Editing a nanobody against an HNH domain-containing protein

The target is an HNH domain-containing protein from an unclassified Mesorhizobium, and this sequence may be just one domain of it.

Target: MVTSYNLSEEQFRAITKLGADASGREGERSEEEGARRLRLHWAIERKPQLVAAFKASLTSFACTVCGFDFERTYKERGIGFIECHHTKPVAEIRPGEKTRLSDLRAVSSNCHQMLHRKPMLMVEELRDVVEGK

Starting binder, a 118-residue nanobody: EVQLQASGGGLVQPGGSLRLSCAASGITIRNYPMSWYRQAPGKQREVVATIVEDGFPLYQDSVEGRFTISRDMAKNTVYLQMNSLKPEDTAVYFCNAFTNGDNPKRYWGQGTQVTVSS

The predicted pose of the binder on its target:
């Protein structure tokens, strides 16, 4: 299903600015702000052009958290499959800022879901959990 | 058969500019992501820039704002405009095609040397 995650830079900036403008929304609960930030992360991670460019830039399709490799496990059906996780905190994103390669990580579907649970973890933190640290 | 030929390298002083070209045959660059990679002596090959089918670019942090990836569809050629070159940009530069889809493969061209030295 193609979603509205093909956000223009202007649409993306507008959503990010609204989410960061807490002065006009002081009555909002912190849980609502957290949900808004999560939606922004999912929108970035599902942008088709960004995902395509990210995958084309990879030298390994193994999960950076747990090492799971879809091709190794699922053979032909897993070729070229990996999910893209945006690591930069929403509060640090500036208007007009382009996503960098350093903002992105290759992750398995399982680890991607774990990264987005509350409280959200950094890739390195989830890796420590997986390794029993 | 897919062939990628990178050219345009050379010796340049810090702060200088170079434009690399990657002429492709056996593949239509419009249909696939195209990338530039580089490899410095004793280091692993690393991605520099990628441009996808609809023209969306993605850059390594160290080159963002200095390098520009682009394409000429009529010439079936990918370019890398390198400005404000630094000694740490010294490397062999390779172009790459990723034929994502049912049977994904990577195709590598021969490299072109870029040397930035005072």
């Amino acid at each position: 299903m193609v979603t509205s995650y093909n956000l223009s830079e202007e649409q993306f900036r507008a959503i990010t600015k609204l989410g960061a403008d807490a002065s006009g929304r002081e009555g909002e609960r912190s849980e609502e702000e957290g949900a808004r930030r999560l939606r922004l992360h999912w929108a970035i991670e599902r942008k088709p052009q960004l995902v395509a460019a990210f995958k084309a830039s990879l030298t390994s399709f193994a999960c950076t958290v747990c090492g799971f490799d879809f091709e190794r496990t699922y053979k032909e059906r897993g070729i070229g499959f990996i999910e893209c996780h945006h690591t930069k905190p929403v509060a640090e994103i500036r208007p007009g800022e382009k996503t960098r390669l350093s903002d992105l990580r290759a992750v398995s579907s399982n680890c991607h879901q774990m990264l987005h649970r509350k409280p959200m973890l950094m890739v390195e933190e989830l890796r420590d959990v997986v390794e029993g640290k | 058969e897919v062939q990628l030929q990178a050219s345009g390298g050379g010796l340049v002083q810090p702060g200088g500019s170079l434009r690399l070209s990657c002429a492709a045959s056996g593949i239509t660059i419009r249909n696939y992501p195209m990338s530039w990679y580089r490899q410095a002596p004793g280091k692993q090959r690393e991605v520099v820039a990628t441009i996808v089918e609809d023209g969306f670019p993605l850059y390594q942090d160290s080159v963002e704002g200095r390098f520009t990836i682009s394409r000429d569809m009529a010439k079936n050629t990918v370019y890398l405009q390198m400005n404000s070159l630094k000694p740490e940009d010294t490397a062999v530069y390779f172009c790459n095609a990723f034929t994502n889809g049912d049977n994904p493969k990577r195709y590598w061209g021969q490299g072109t040397q870029v040397t930035v030295s005072s």

Residues are numbered sequentially along each chain, not by an antibody scheme. The site centres on a target helix that includes Gln49 to Ser57, flanked by Ile79 and Gly80 on one side and the stretch around Leu101 on the other. Every structure and binding outcome here is a computed prediction, with no experimental measurement behind it.

Each variant is built on the running best, at first the starting binder, and its edits carry forward only if it does better.

1. We begin with D54S, F56L and F98Y. In CDR2, Asp54 hydrogen-bonds to target Gln49, and Phe56 lies against target Gln49, Leu50 and Ala53. In CDR3, Phe98 touches target Ala56. What would you expect these edits to do to binding? Probably weaken it, the prediction says. The variant cannot be placed reliably, so we have no new contacts to read. Leucine may cover the helix less well than a flat ring, but any of the edits could be responsible.

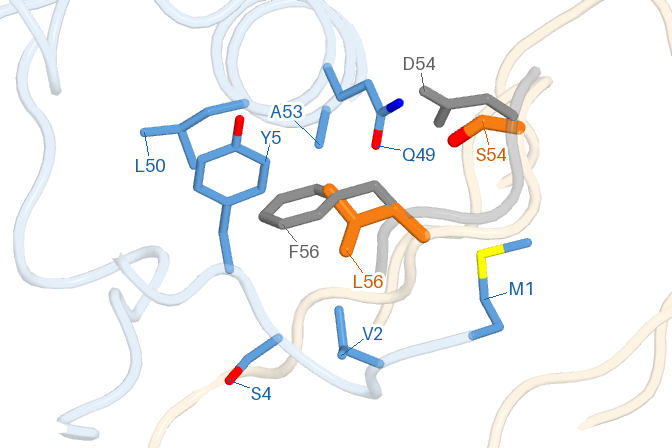
F56L and D54S near target Gln49, Leu50 and Ala53, with old side chains in gray, new ones in orange and target residues in blue. Throughout, dashed lines are the polar contacts of just the one model drawn; the text goes by what most predictions agree on, which may be fewer bonds.

2. Next come F56I, F98V and P104R. The two phenylalanines rest on the target helix, while CDR3's Pro104 meets target Ile79 and Gly80. In short, what is the expected effect? Binding is expected to diminish. The pose is again uncertain. Trading rings for smaller, branched side chains may leave gaps, and arginine brings charge to a largely nonpolar patch.

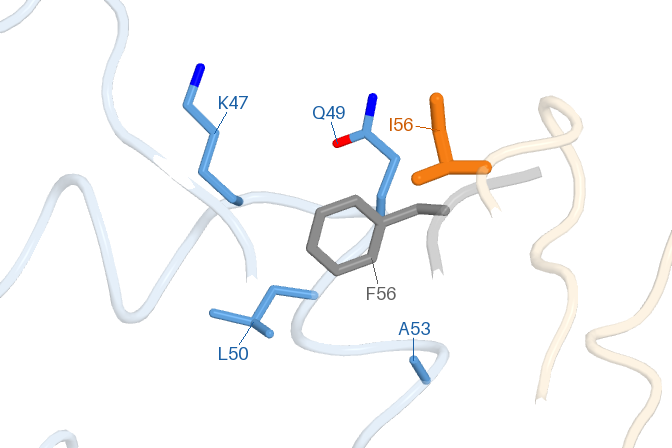
F56I beside target Gln49, Leu50 and Ala53.

3. Take N31D, V52T and P104L. Asn31 in CDR1 has no lasting partner, Val52 in CDR2 sits against target Gln49, Ala52 and Ala53, and Pro104 against target Ile79 and Gly80. What does this set do to binding? It weakens predicted binding. No dependable pose emerges. Threonine keeps valine's shape but swaps a methyl for a hydroxyl, which may be poorly satisfied against alanines.

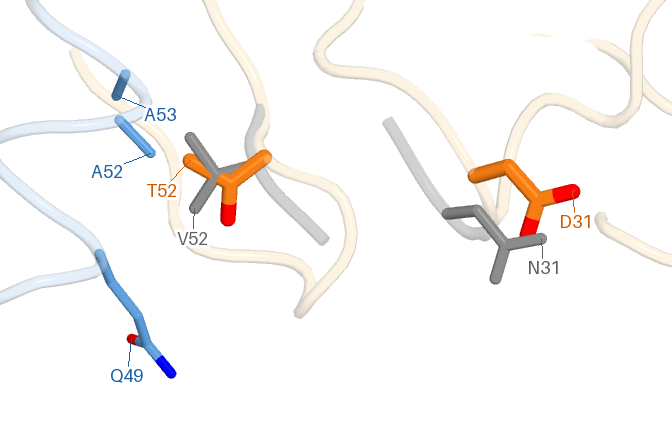
V52T and N31D, with target Gln49, Ala52 and Ala53.

4. Consider F56Y, P57T and P104M. Phe56 covers target Gln49, Leu50 and Ala53, its neighbour Pro57 makes no consistent contact, and Pro104 touches target Ile79 and Gly80. Would we regret ordering this variant? No, predicted binding improves greatly, and it becomes the running best. Tyr56 keeps the ring's partners and adds target Tyr5. Thr57 hydrogen-bonds to target Lys98, partly through its backbone, which as a proline had no NH to donate. Met104, long and flexible, extends the nonpolar contact to target Phe61. Each could help, and we cannot divide the credit.

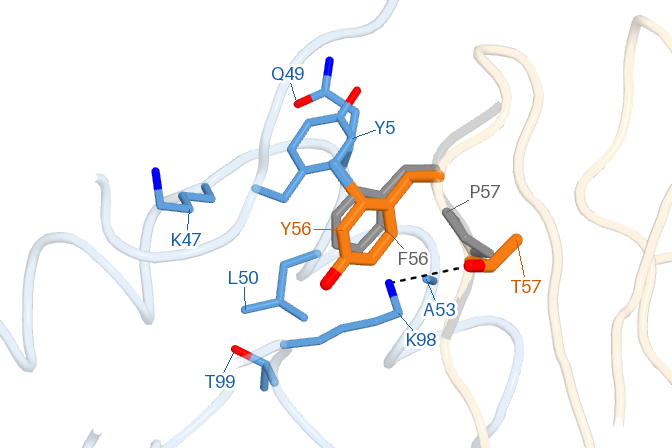
F56Y and P57T among target Tyr5, Gln49, Leu50, Ala53 and Lys98.

5. Now try V52K, L58P and F98Y. Val52 rests on target Ala52 and Ala53. Leu58 in CDR2 nestles among target Ala53, Phe54, Arg100, Leu101 and Leu104, and Phe98 now meets target Lys55, Ala56 and Phe61. Weaker or stronger? Much weaker, as modelled. The binder has no trustworthy placement. Lysine would put charge against alanines, and proline could both vacate a hydrophobic patch and distort the binder's strand.

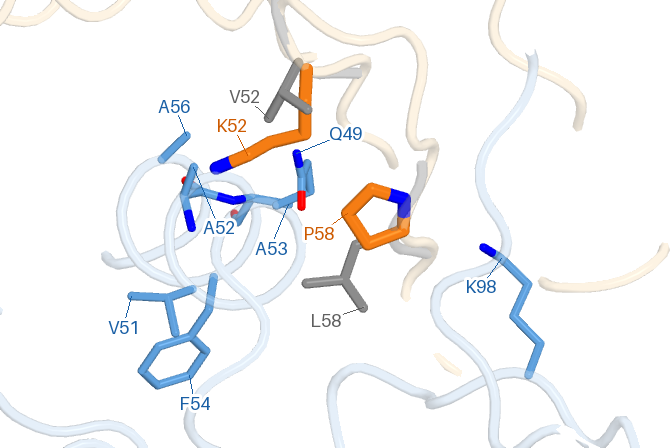
L58P and V52K overlaid on the earlier pose, near target Ala52, Ala53 and Phe54.

6. Here are D54Y, Y59V and G101T. Asp54 hydrogen-bonds to target Tyr5 and Gln49. Tyr59 in CDR2 touches target Lys98 and shares a backbone hydrogen bond with target Leu101, while Gly101 in CDR3 has no regular partner. If we introduce these, does binding go down? No, it is predicted to hold about steady, so the running best stays. Tyr54 only grazes target Gln49, Val59 only grazes target Leu101, and Thr101 remains unengaged. The lost hydrogen bonds seem dispensable, perhaps because water can replace them.

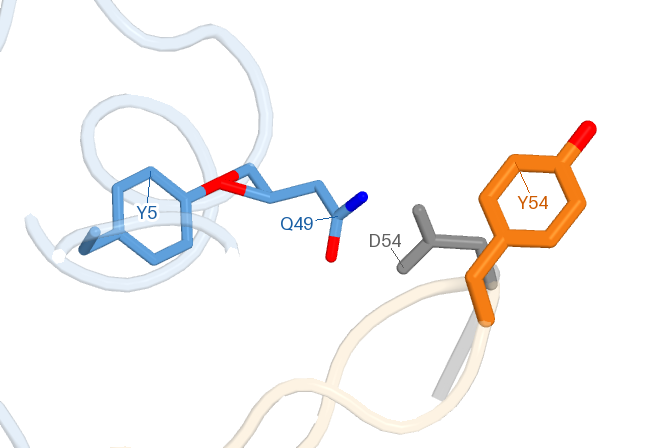
D54Y beside target Tyr5 and Gln49.

7. Turn to T50E, F98Q and M104I. Thr50 in CDR2 touches target Ala53 and hydrogen-bonds to target Ser57. Phe98 lies on target Lys55, Ala56 and Phe61, and Met104 on target Phe61, Ile79 and Gly80. What, if anything, do you expect to happen? Binding probably weakens a great deal. The model finds no convincing arrangement. Glutamate may bury a charge where a small side chain fitted, and glutamine gives up an aromatic face.

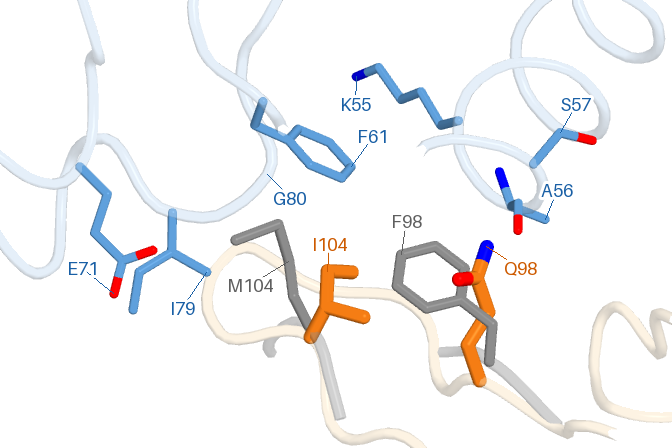
M104I and F98Q overlaid on the earlier pose, near target Ala56, Phe61, Ile79 and Gly80.

8. Suppose we make P33Y, T50F and T57W. Pro33 in CDR1 touches target Ala56, Thr50 meets target Ala53 and Ser57, and Thr57 hydrogen-bonds to target Lys98. Briefly, what effect should we expect? Binding is expected to diminish sharply. The pose is unresolved. Compact residues have all become large aromatics, and crowding against the helix is a plausible cause.

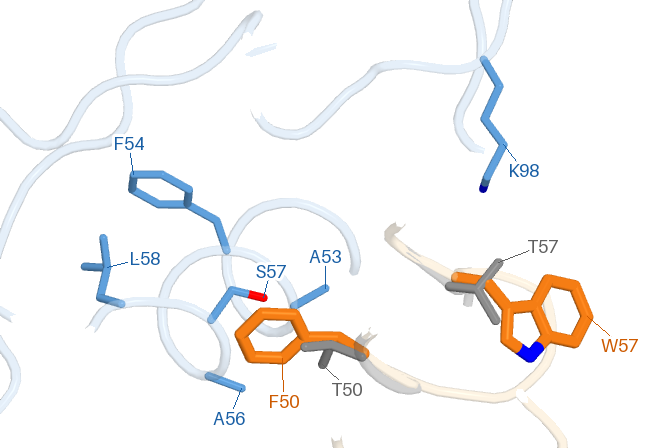
T50F and T57W overlaid on the earlier pose, near target Ala53, Ser57 and Lys98.

9. Look at V52I, Y56T and L58F, all in CDR2. Val52 covers target Ala52 and Ala53, Tyr56 spans target Tyr5, Gln49, Leu50 and Ala53, and Leu58 fills the patch around target Phe54 and Leu101. What do they do to binding? They weaken it greatly in the prediction. No reliable pose remains. Threonine removes the ring, while the other edits add bulk, so shape may matter here as much as hydrophobicity.

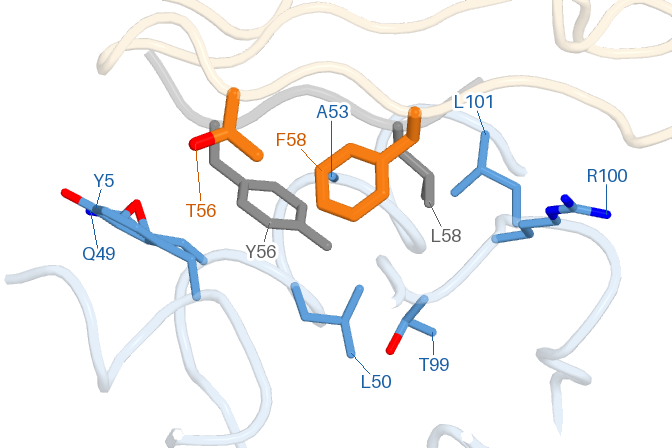
L58F and Y56T near target Tyr5, Leu50, Ala53 and Leu101.

10. Within CDR3, try M104F and R106Y. Met104 touches target Phe61, Ile79 and Gly80. Arg106 hydrogen-bonds to the backbone of target Lys55, Ala56 and Leu58. Would we regret ordering this pair? Probably, since predicted binding gets far worse. The variant's position is uncertain. Arginine can donate to several carbonyls exposed at a helix end, a job that tyrosine's lone hydroxyl is unlikely to match.

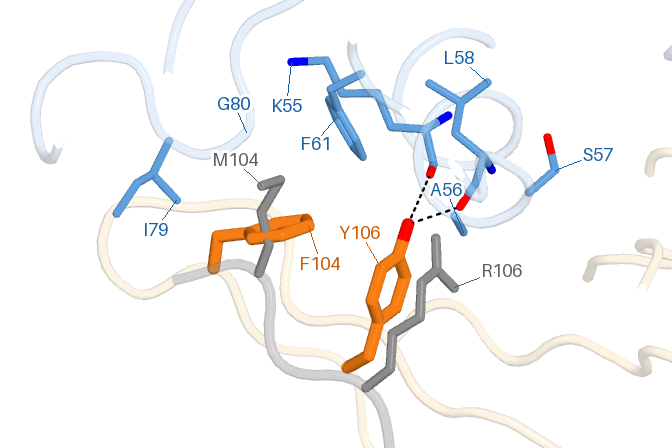
R106Y and M104F near target Lys55, Ala56, Leu58, Phe61 and Ile79.

11. Take G101Q, M104Y and R106F. Gly101 has no settled contact, Met104 bridges target Phe61, Ile79 and Gly80, and Arg106 binds the backbone at the target helix's end. Is this binder weaker or stronger? Weaker, by prediction. Gln101 finds no partner, Tyr104 keeps target Ile79 and Gly80 but loses Phe61, and Phe106 merely brushes target Ala56. Binder Thr50 also loses its hydrogen bond to target Ser57. Phenylalanine's side chain cannot replace arginine's hydrogen bonds, which likely contributes.

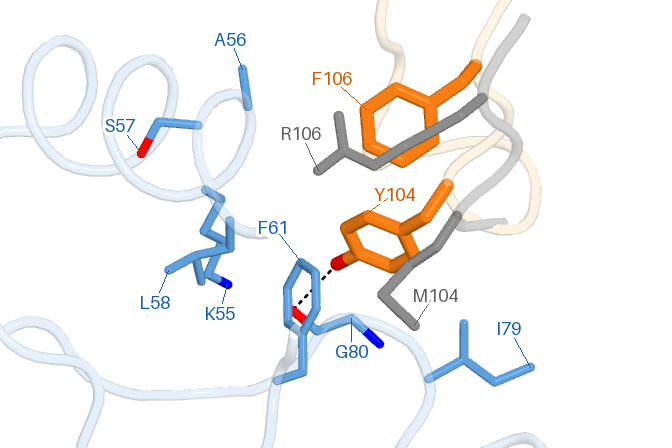
R106F and M104Y near target Ala56, Ser57, Phe61, Ile79 and Gly80.

12. Consider D102P and M104L. Asp102 in CDR3 skims target Ile79, and Met104 lies on target Phe61, Ile79 and Gly80. Does binding drop with these? No, modelled binding is about the same, and neither edit is kept. Pro102 still skims target Ile79, while Leu104 holds target Phe61 and Gly80. Leucine appears a workable nonpolar substitute, at least alongside this proline.

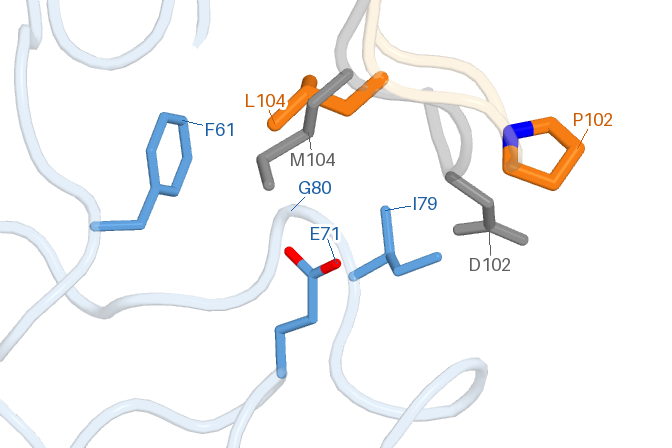
M104L and D102P near target Phe61, Ile79 and Gly80.

13. Now take S35R, L58V and Y59G. Ser35 in CDR1 lightly touches target Ala56, Leu58 occupies the patch around target Phe54 and Leu101, and Tyr59 meets target Lys98 and Leu101. What would you expect for binding strength? Probably a steep fall. The model cannot seat the binder with confidence. Arginine may crowd the helix, valine may fall short of leucine's partners, and glycine may loosen the strand.

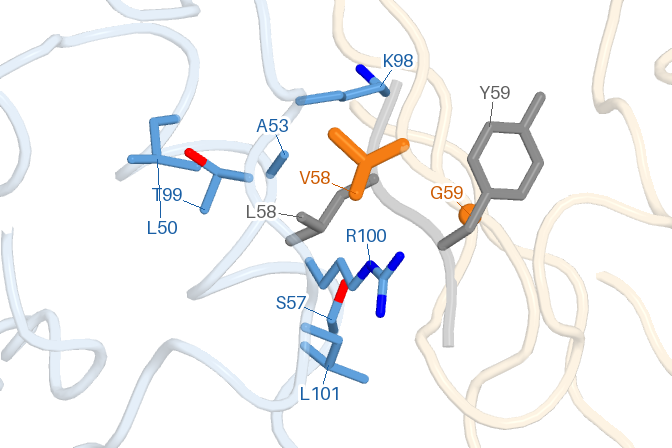
L58V and Y59G overlaid on the earlier pose, near target Ala53, Lys98 and Leu101.

14. Pair V52T with M104L. Val52 rests on target Ala52 and Ala53, and Met104 on target Phe61, Ile79 and Gly80. What is the expected effect on binding? Diminished. Thr52 still touches both target alanines, while Leu104 meets target Ile79 and Gly80 but misses Phe61. Since M104L was tolerated in variant 12, suspicion falls on threonine's hydroxyl at a nonpolar contact, although neither edit is tested alone.

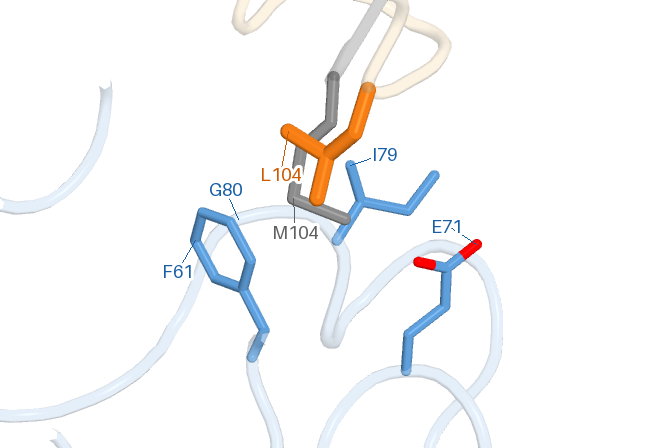
M104L beside target Phe61, Ile79 and Gly80.

15. Try T57E, D102M and R106E. Thr57 hydrogen-bonds to target Lys98, Asp102 grazes target Ile79, and Arg106 bonds to the backbone of target Lys55, Ala56 and Leu58. What does this do to binding? It severely weakens computed binding. There is no credible pose to inspect. Glutamate at binder position 106 would face carbonyl oxygens with a negative charge and no hydrogen to donate, making it the likeliest culprit.

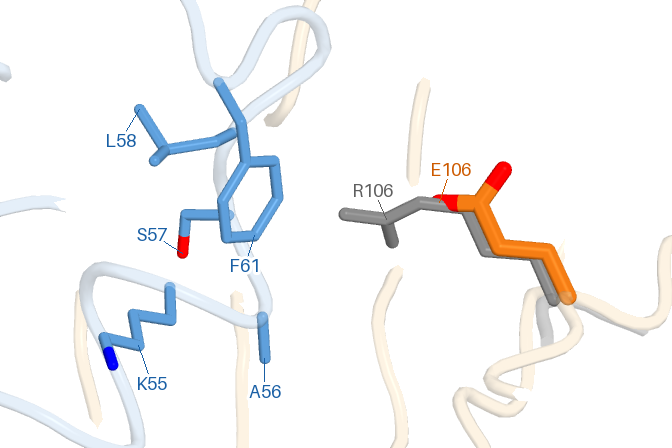
R106E overlaid on the earlier pose, near target Lys55, Ala56 and Leu58.

16. Consider T28S, E53Q and N103I. Thr28 in CDR1 and Glu53 in CDR2 have no persistent partners, and Asn103 in CDR3 just brushes target Ile79. Would we regret this order? No, predicted binding improves, and this becomes the running best. Ser28 and Gln53 stay unengaged, and Ile103 still only brushes target Ile79. The contacts do not explain the gain.

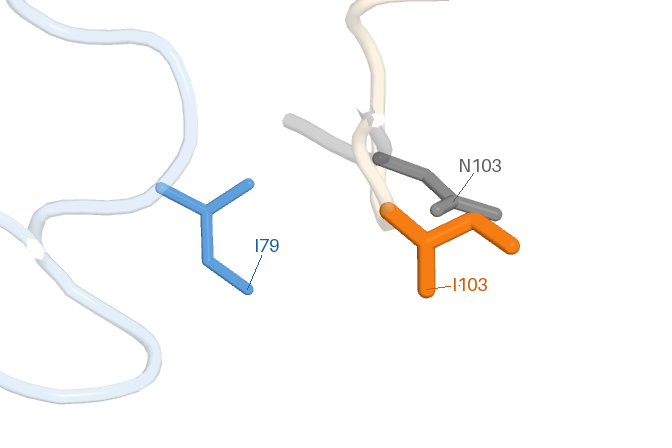
N103I beside target Ile79.

17. Take T99I and I103V, both in CDR3. Thr99 makes no stable contact, and Ile103 grazes target Ile79. Weaker or stronger? Stronger, as predicted, giving a new running best. Ile99 has no steady partner, and Val103 still grazes target Ile79. Elsewhere, binder Tyr56 gains target Ser4, while binder Thr57 and Tyr59 lose their hold on target Lys98. A subtle change in loop shape is possible, but the contacts offer no clear explanation.

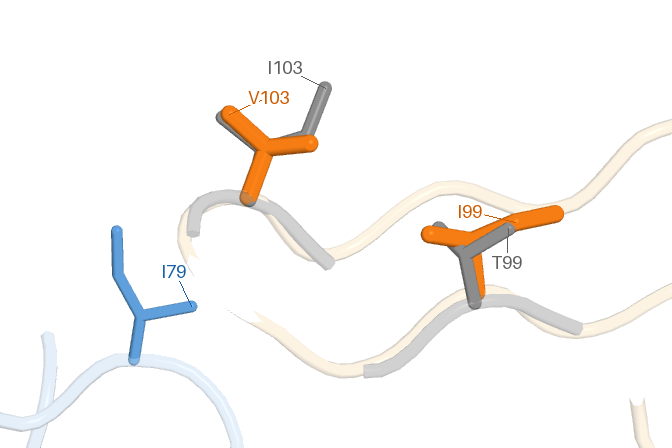
I103V and T99I, with target Ile79.

That variant is the best overall, carrying T28S, E53Q, F56Y, P57T, T99I, N103V and P104M. Its predicted binding is far better than the starting binder's, though the modelled interface is only moderately confident.

Final binder: EVQLQASGGGLVQPGGSLRLSCAASGISIRNYPMSWYRQAPGKQREVVATIVQDGYTLYQDSVEGRFTISRDMAKNTVYLQMNSLKPEDTAVYFCNAFINGDVMKRYWGQGTQVTVSS

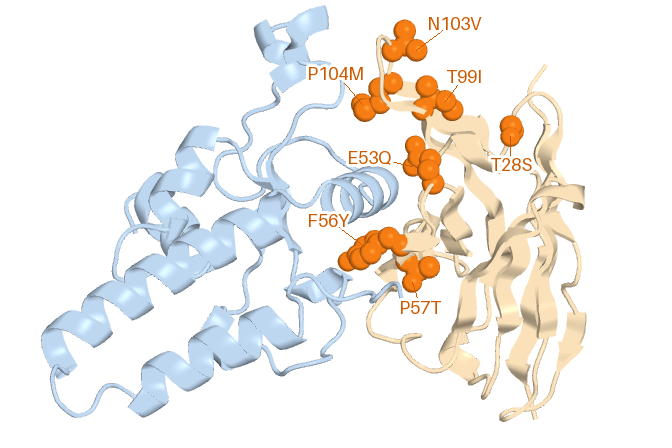
The final complex, with the target in pale blue, the binder in pale orange and side chains that differ from the start as orange spheres.

So what does this target want? Because edits always came in groups, the lessons for individual positions are inferences. The predictions favor a close fit along the target helix, with compact binder residues Pro33, Thr50 and Val52 against its alanines and Thr50 hydrogen-bonding to target Ser57. They favor aromatic rings at binder Tyr56, over target Leu50, and binder Phe98, by target Ala56 and Phe61. Binder position 58 suits leucine, among target Phe54, Leu101 and Leu104, and binder position 104 suits a flexible nonpolar side chain that reaches target Phe61.

Among polar contacts, the predictions favor keeping binder Arg106 on the backbone at the helix end. The final model also has hydrogen bonds from binder Tyr37, Asp61 and Asn100 to target Ala56, Ser102 and Gly80 respectively, though no edit tests them. Bonds from binder Asp54, and those to target Lys98, appear more negotiable. The predictions disfavor extra bulk or polarity against the helix alanines, losing either aromatic ring, reshaping binder Leu58, and replacing binder Arg106 with an aromatic or acidic residue.